Target, the bacterial divalent ion tolerance protein CutA1: MTPYIQVVTTVADRTVAERLAAHLLEQRLAACVQITPCTSWYRWQGAIEQGEEMVCTVKSRRDLFPELCRAVRALHPYEVPEILASPVVDGGESYLHWLEQELRPAKED

Starting nanobody, numbered sequentially along the chain: EVQLLESGGGEVQPGGSLRLSCAASGFTIGDSAMSWYRQAPGKQREWVSVIFTDGSTLYAESVKGRFTISRDNAKNTLYLQMSSLRAEDTAVYYCAKSVGPHPGNRAAYWGQGTLVTVKP

Computed backbone of the complex, before any changes:
Amino acid sequence: MTPYIQVVTTVADRTVAERLAAHLLEQRLAACVQITPCTSWYRWQGAIEQGEEMVCTVKSRRDLFPELCRAVRALHPYEVPEILASPVVDGGESYLHWLEQELRPAKED
Amino acid sequence: EVQLLESGGGEVQPGGSLRLSCAASGFTIGDSAMSWYRQAPGKQREWVSVIFTDGSTLYAESVKGRFTISRDNAKNTLYLQMSSLRAEDTAVYYCAKSVGPHPGNRAAYWGQGTLVTVKP
Repeated sequence: MTPYIQVVTTVADRTVAERLAAHLLEQRLAACVQITPCTSWYRWQGAIEQGEEMVCTVKSRRDLFPELCRAVRALHPYEVPEILASPVVDGGESYLHWLEQELRPAKED
Repeated sequence: EVQLLESGGGEVQPGGSLRLSCAASGFTIGDSAMSWYRQAPGKQREWVSVIFTDGSTLYAESVKGRFTISRDNAKNTLYLQMSSLRAEDTAVYYCAKSVGPHPGNRAAYWGQGTLVTVKP
């Protein structure tokens, strides 16, 4: 189990996704943000809705999540935004090393 | 009940200016991100601009530098100031408030729209 996480959030507009990515990188709350288009199918008010949006996949570290979540919420146009963290169980050594170098220093216990 | 009512559309010459208004009721406009969209005849609705609760703004590349989104919390009204208008800006303009976890026609409130026509 590594200390790193991937955080997924989605937004309808690419420009909004790009602003979010830039902010997280500038604040070193993310080392990388991947933006990919998707079609979301979901249940809403008793029916199935669908829509086009951008998936932002954020490479970060678990101790940064509270501030990361706060930053995403502040820049998110949805009232009920998707913000889900998944643990990185394992990863390539050089990639994980690079992640650590680009993120904020770890907090003291 | 949430309601959005756009106004301020009309005919203008190229290079002209218009200010669109969106009167909101049923919620406090400053507590939500608010957006403008537009739909030209025969085309899909496209995003134009958003203002976030903290007052920060974003614009589609096609309107950046020409359009300004703003709000007046005391009047509960969203605005779109349009300048340097071009023929391609001709469209019905809608204000919108997203309420769902993902996009969808039923996951947002929409106004009825206001028509902007930029004469050739």

All structures and effects on binding described here are computed predictions, not laboratory measurements.

## Variant 1: G30S+P101G

Taken together, G30S+P101G are predicted to disfavor binding, so the starting design remains the parent sequence, the best so far and the base for the next change. In the binder, CDR3 residue P101 rests against target Y42, W44 and V80, while G30 in CDR1 has no consistent partner. The variant cannot be placed reliably on the target. Losing the proline's hydrophobic contact and rigidity is the likelier cause, though this pair does not separate the changes.

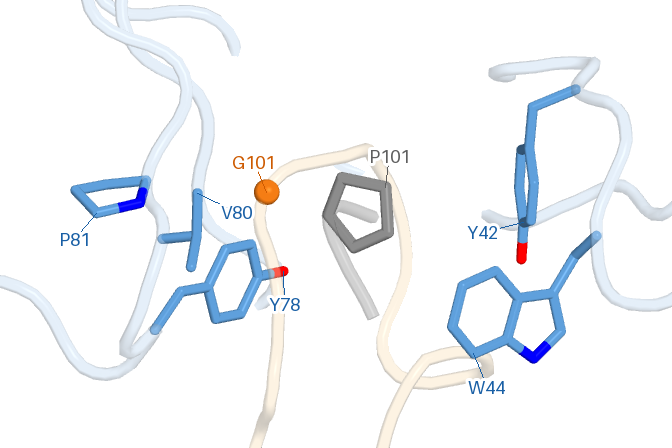
P101G near target Y42, W44 and V80, with the old side chain gray, the new one orange and target residues blue. Each close-up shows one of several predicted models, with close polar atoms joined by dashes; a bond that most other predictions lack is treated as absent in the text.

## Variant 2: H102R

If H102R goes ahead, the parent sequence is expected to remain the better binder. H102 in CDR3 hydrogen-bonds to target T10 and E53, makes a backbone hydrogen bond to Y42, and fits against S40 and E82. With arginine, the binding mode becomes uncertain, suggesting that this polar site suits a compact ring better than a long, charged chain.

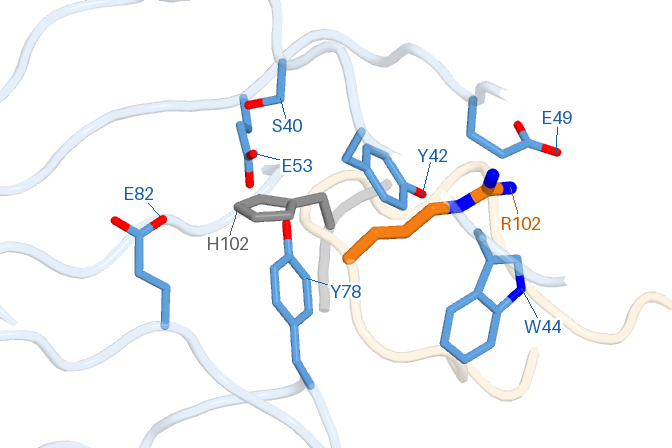
H102R overlaid on the parent pose, with target S40, Y42, E53 and E82.

## Variant 3: S98W

For the S98W variant, predicted binding improves, and it becomes the parent sequence. The CDR3 serine only grazes target P77, Y78 and E79, whereas tryptophan lies against Y78. The larger ring probably fills space left open beside this target loop. Binder framework residue Y37 also gains a hydrogen bond to target D13.

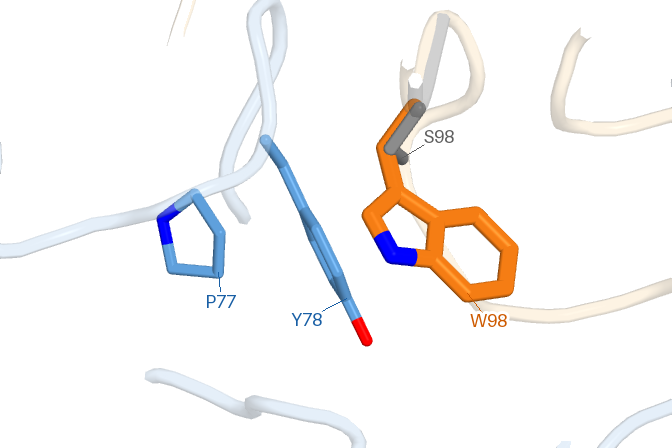
S98W beside target P77 and Y78.

## Variant 4: L58W+N105E

With L58W+N105E in place, the target is modelled as better engaged than by the parent sequence, and both changes carry forward. In CDR2, tryptophan keeps the leucine's contacts with target V16 and R19 and extends to L20 and L75, covering more hydrophobic helical surface. CDR3 position 105 keeps its backbone hydrogen bond to target E49. Around target R19, binder Y59 adds a backbone hydrogen bond and E61 a salt bridge, although K64 brings a like charge close.

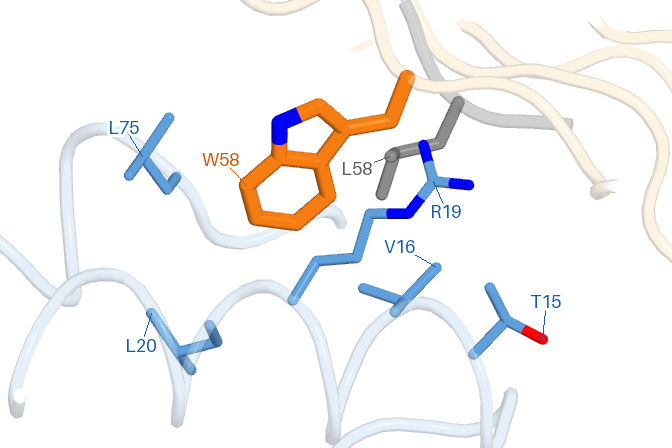
L58W with target V16, R19, L20 and L75.

## Variant 5: K97D+R106L

After K97D+R106L, the nanobody is predicted to bind far more loosely. Both original CDR3 residues form salt bridges, K97 with target E79 and R106 with target E49, and R106 also hydrogen-bonds to the backbone of target W44. The variant has no dependable pose. Removing both positive charges and putting an acid near E79 plausibly spoils the charge match, but neither change can be blamed alone.

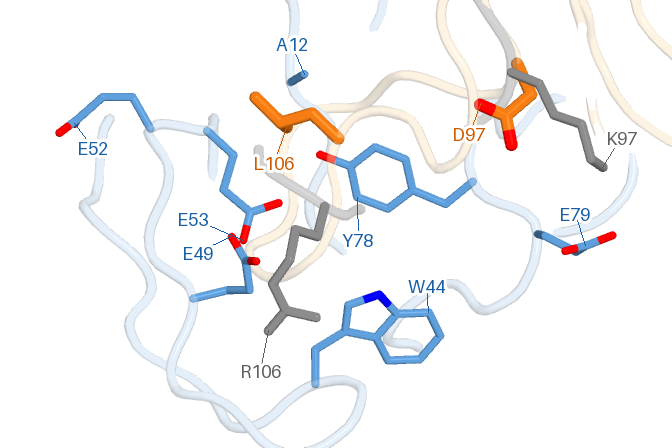
K97D+R106L overlaid on the parent pose, with target W44, E49 and E79.

## Variant 6: W58L

Taken on its own, W58L appears to disfavor binding in the prediction, so W58 stays. Leucine still meets target V16 and R19 but falls short of L20 and L75. Binder Y59 and E61 lose their bonds to target R19, and binder Y37 its packing against D13. Because E105 is retained, this reversal isolates a benefit from the tryptophan.

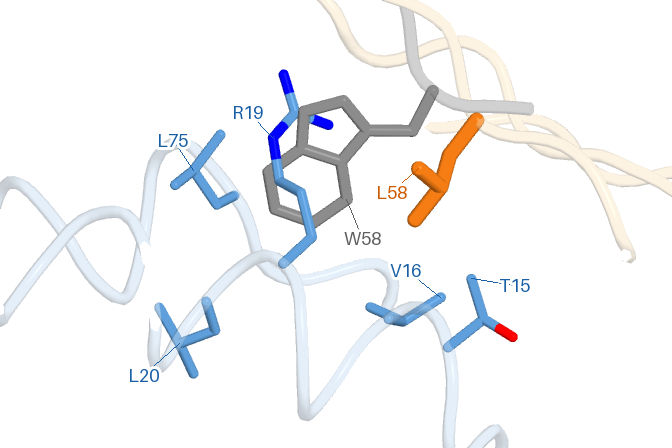
W58L with target V16, R19, L20 and L75.

## Variant 7: V99Y

If V99Y is made, the parent sequence is predicted to be much the better binder. The CDR3 valine only skims target W44, E79 and V80. Tyrosine leans on W44 and hydrogen-bonds to target Q45, while binder R106 loses its backbone hydrogen bond to target E49. The bulkier residue may shift the loop, but the contacts do not explain so large a drop.

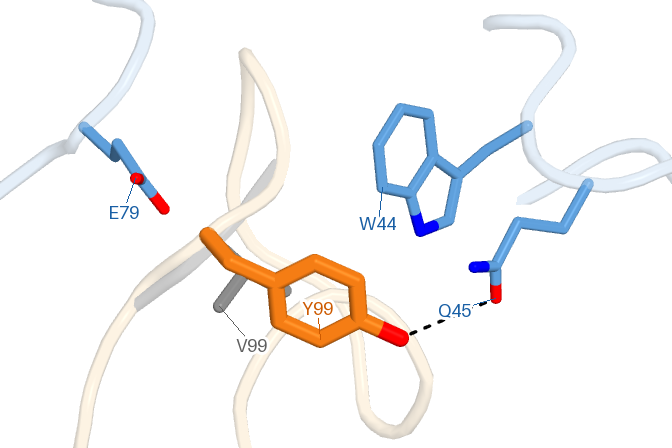
V99Y near target W44, Q45 and E79.

## Variant 8: F52R

For the F52R variant, computed binding deteriorates sharply. F52 in CDR2 sits against target L75, H76 and P77, where a helix gives way to a loop. With arginine, no trustworthy pose emerges. This patch seems to need a flat, nonpolar face that a flexible, charged side chain cannot supply.

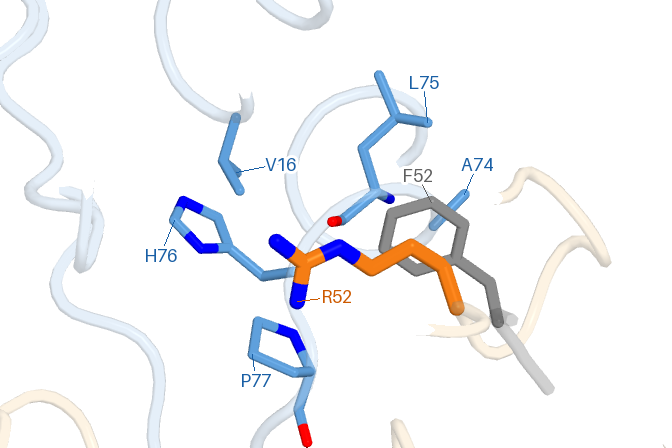
F52R beside target L75, H76 and P77.

## Variant 9: K97L+E105Y

With K97L+E105Y in place, modelled engagement is far worse than for the parent sequence. Leucine at binder position 97 gives up the salt bridge to target E79 and hardly reaches that residue. Tyrosine at 105 preserves the backbone hydrogen bond to target E49. The lost salt bridge is the visible suspect, though the tyrosine may also contribute.

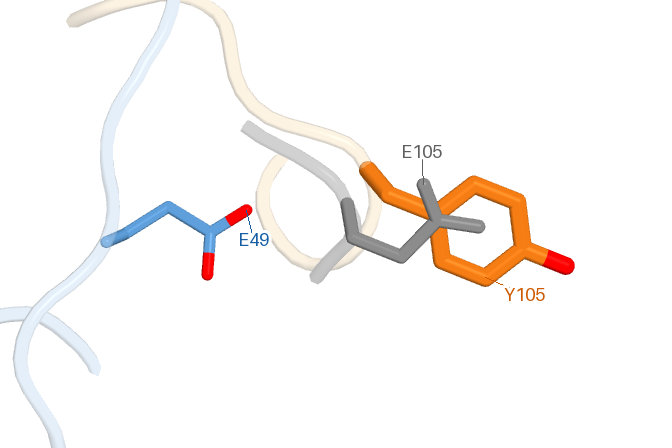
E105Y beside target E49.

## Variant 10: G100L

After G100L, the nanobody is expected to bind much more loosely. G100 in CDR3 makes only glancing contact with target W44, Y78 and V80, yet the leucine variant has no well-defined placement. There may be no room for a side chain, or the loop may need a backbone shape that glycine adopts most easily.

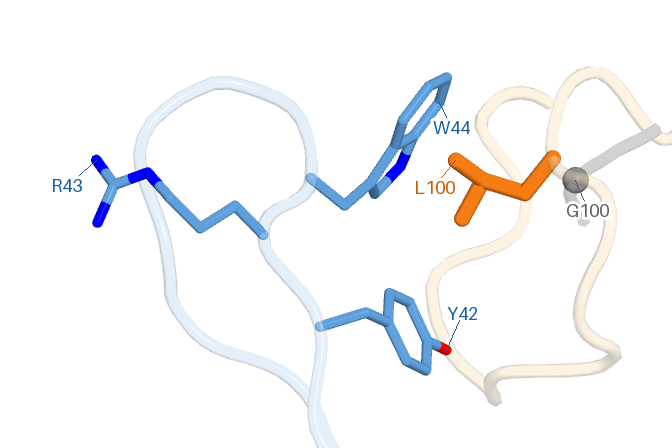
G100L near target Y42, R43 and W44.

## Variant 11: G100V

By itself, G100V is predicted to disfavor binding strongly. Valine is smaller than leucine, but putting it in the same spot near target W44, Y78 and V80 again leaves the pose unresolved. Both results fit a need for glycine's size or flexibility, so sparse contact need not mean a position is free to change.

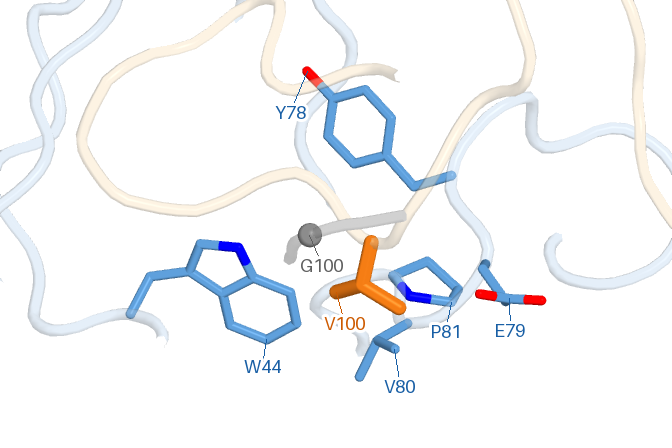
G100V overlaid on the parent pose, with target W44, Y78 and V80.

## Variant 12: S32H+W98E

If S32H+W98E goes ahead, the parent sequence is expected to bind far better than the variant. Binder S32 in CDR1 just brushes target E79, while W98 nestles against target A12, P77 and Y78. The variant cannot be positioned with confidence. Glutamate removes the aromatic surface and may be repelled by E79, although crowding by the histidine could also matter.

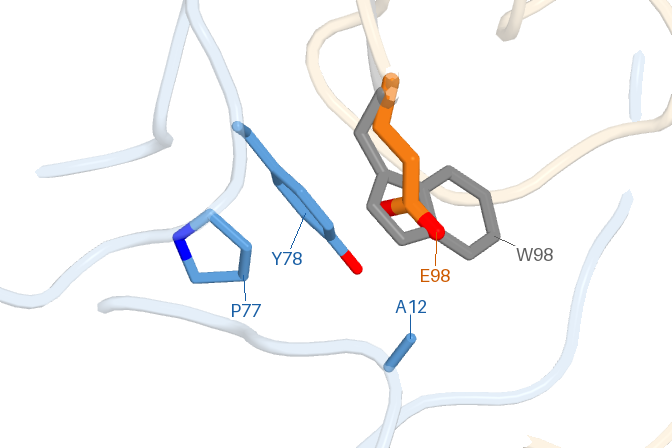
W98E with target A12, P77 and Y78.

## Variant 13: E105Q

For the E105Q variant, predicted binding falls steeply. Binder position 105 loses its backbone hydrogen bond to target E49; glutamine instead lies against target Y42 and W44 and hydrogen-bonds to the R43 backbone. Binder P101 also loses contact with target V80. This suggests that CDR3 is seated differently. Charge alone is a doubtful explanation, since neutral asparagine and tyrosine both kept the E49 bond.

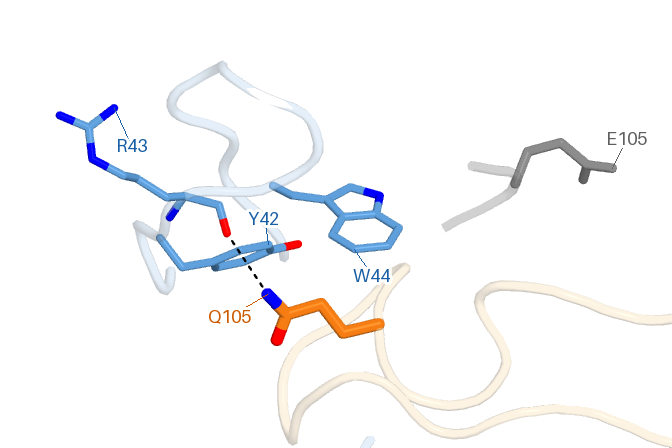
E105Q near target Y42, R43 and W44, with the parent binder overlaid on the new pose.

## Variant 14: P101G

With P101G in place, the target is predicted to be held far less well than by the parent sequence. The binder loses the ring that met target Y42, W44 and V80, and its placement becomes unreliable. With G30S absent, the loss traces to position 101, where proline probably both stiffens CDR3 and covers the aromatic patch.

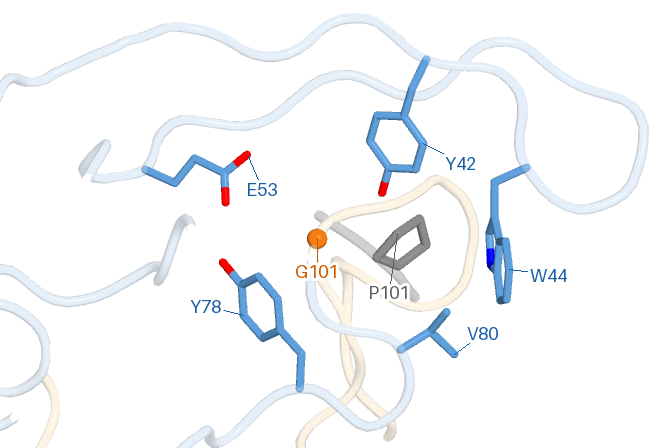
P101G overlaid on the parent pose, with target Y42, W44 and V80.

## Variant 15: P103A

After P103A, the nanobody is predicted to bind tighter, and this variant becomes the parent sequence. Alanine keeps the CDR3 proline's contacts with target A12, G51 and E53 and its backbone hydrogen bond to Y42. It stops packing against target Y78 but adds backbone hydrogen bonds to E53 and Y78. Unlike proline, alanine has a backbone NH to donate, and the added bonding may outweigh the lost packing, including that of binder P101 with target V80.

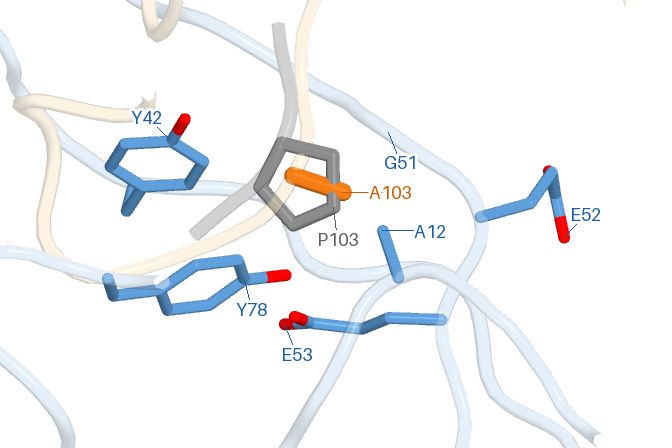
P103A among target A12, Y42, G51, E53 and Y78.

## Variant 16: S56P+R106E

As a pair, S56P+R106E appear to disfavor binding heavily in the prediction. In CDR2, proline settles against target L75, which serine scarcely reached. Glutamate at binder position 106 still touches target E49 but replaces the salt bridge with like charges, and loses the backbone hydrogen bond to E49 and the side-chain bond to the target W44 backbone. Charge reversal is the more plausible cause, though it is not isolated.

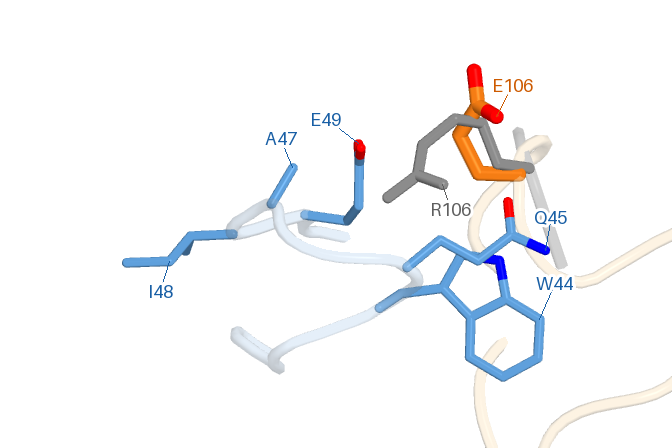
R106E near target W44, Q45 and E49.

## Variant 17: S56D+P101E

If S56D+P101E is adopted, the parent sequence is expected to be the better binder by a wide margin. Binder S56 makes only marginal contact with target L75, while P101 rests on target Y42 and W44. The variant yields no reliable pose. A flexible acid probably suits that aromatic patch poorly, in line with the cost of P101G, but S56D may share responsibility.

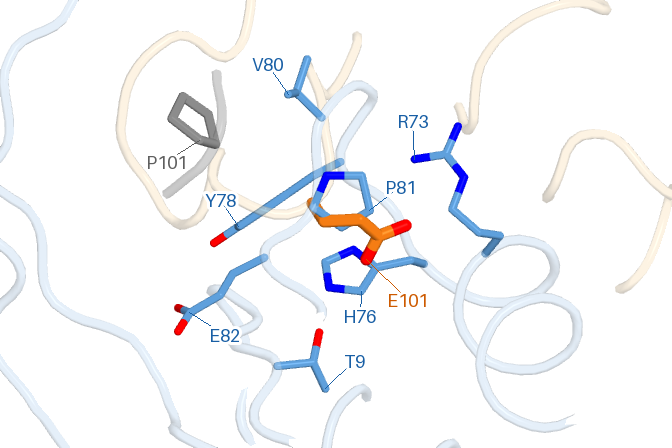
P101E overlaid on the parent pose, with target Y78, V80 and E82.

## The resulting design and what CutA1 wants

The best design is variant 15, which carries L58W+S98W+P103A+N105E. It is predicted to bind far better than the start, with a confidently modelled interface.

Its sequence: EVQLLESGGGEVQPGGSLRLSCAASGFTIGDSAMSWYRQAPGKQREWVSVIFTDGSTWYAESVKGRFTISRDNAKNTLYLQMSSLRAEDTAVYYCAKWVGPHAGERAAYWGQGTLVTVKP

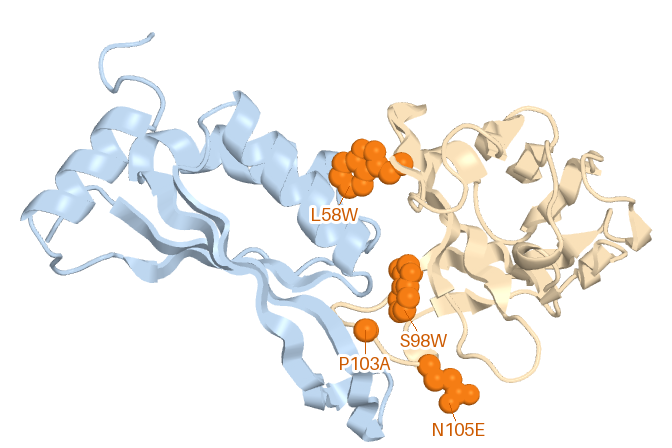
The whole final complex, with the target pale blue, the binder pale orange and side chains that differ from the start as orange spheres.

The predictions favor large aromatic side chains on the target's helices and adjoining loop: binder W58 across target V16, R19, L20 and L75, F52 against L75 to P77, and W98 against A12, P77 and Y78. Binder A33, Y37 and W47 also contact this region but are untested.

In CDR3, they favor glycine at 100, proline at 101 against target Y42 and W44, histidine at 102 bonding to target T10 and E53, and alanine at 103 with its backbone free to hydrogen-bond. Positive charges at binder 97 and 106 complement target E79 and E49, although that evidence comes only from paired changes. At 105, glutamate is strongly preferred to glutamine, but an advantage over asparagine is not established.

The predictions argue against adding bulk at binder 99 or 100, putting arginine at 52 or 102, shrinking W58, replacing P101, or facing the target's glutamates with acids at 97 and 106.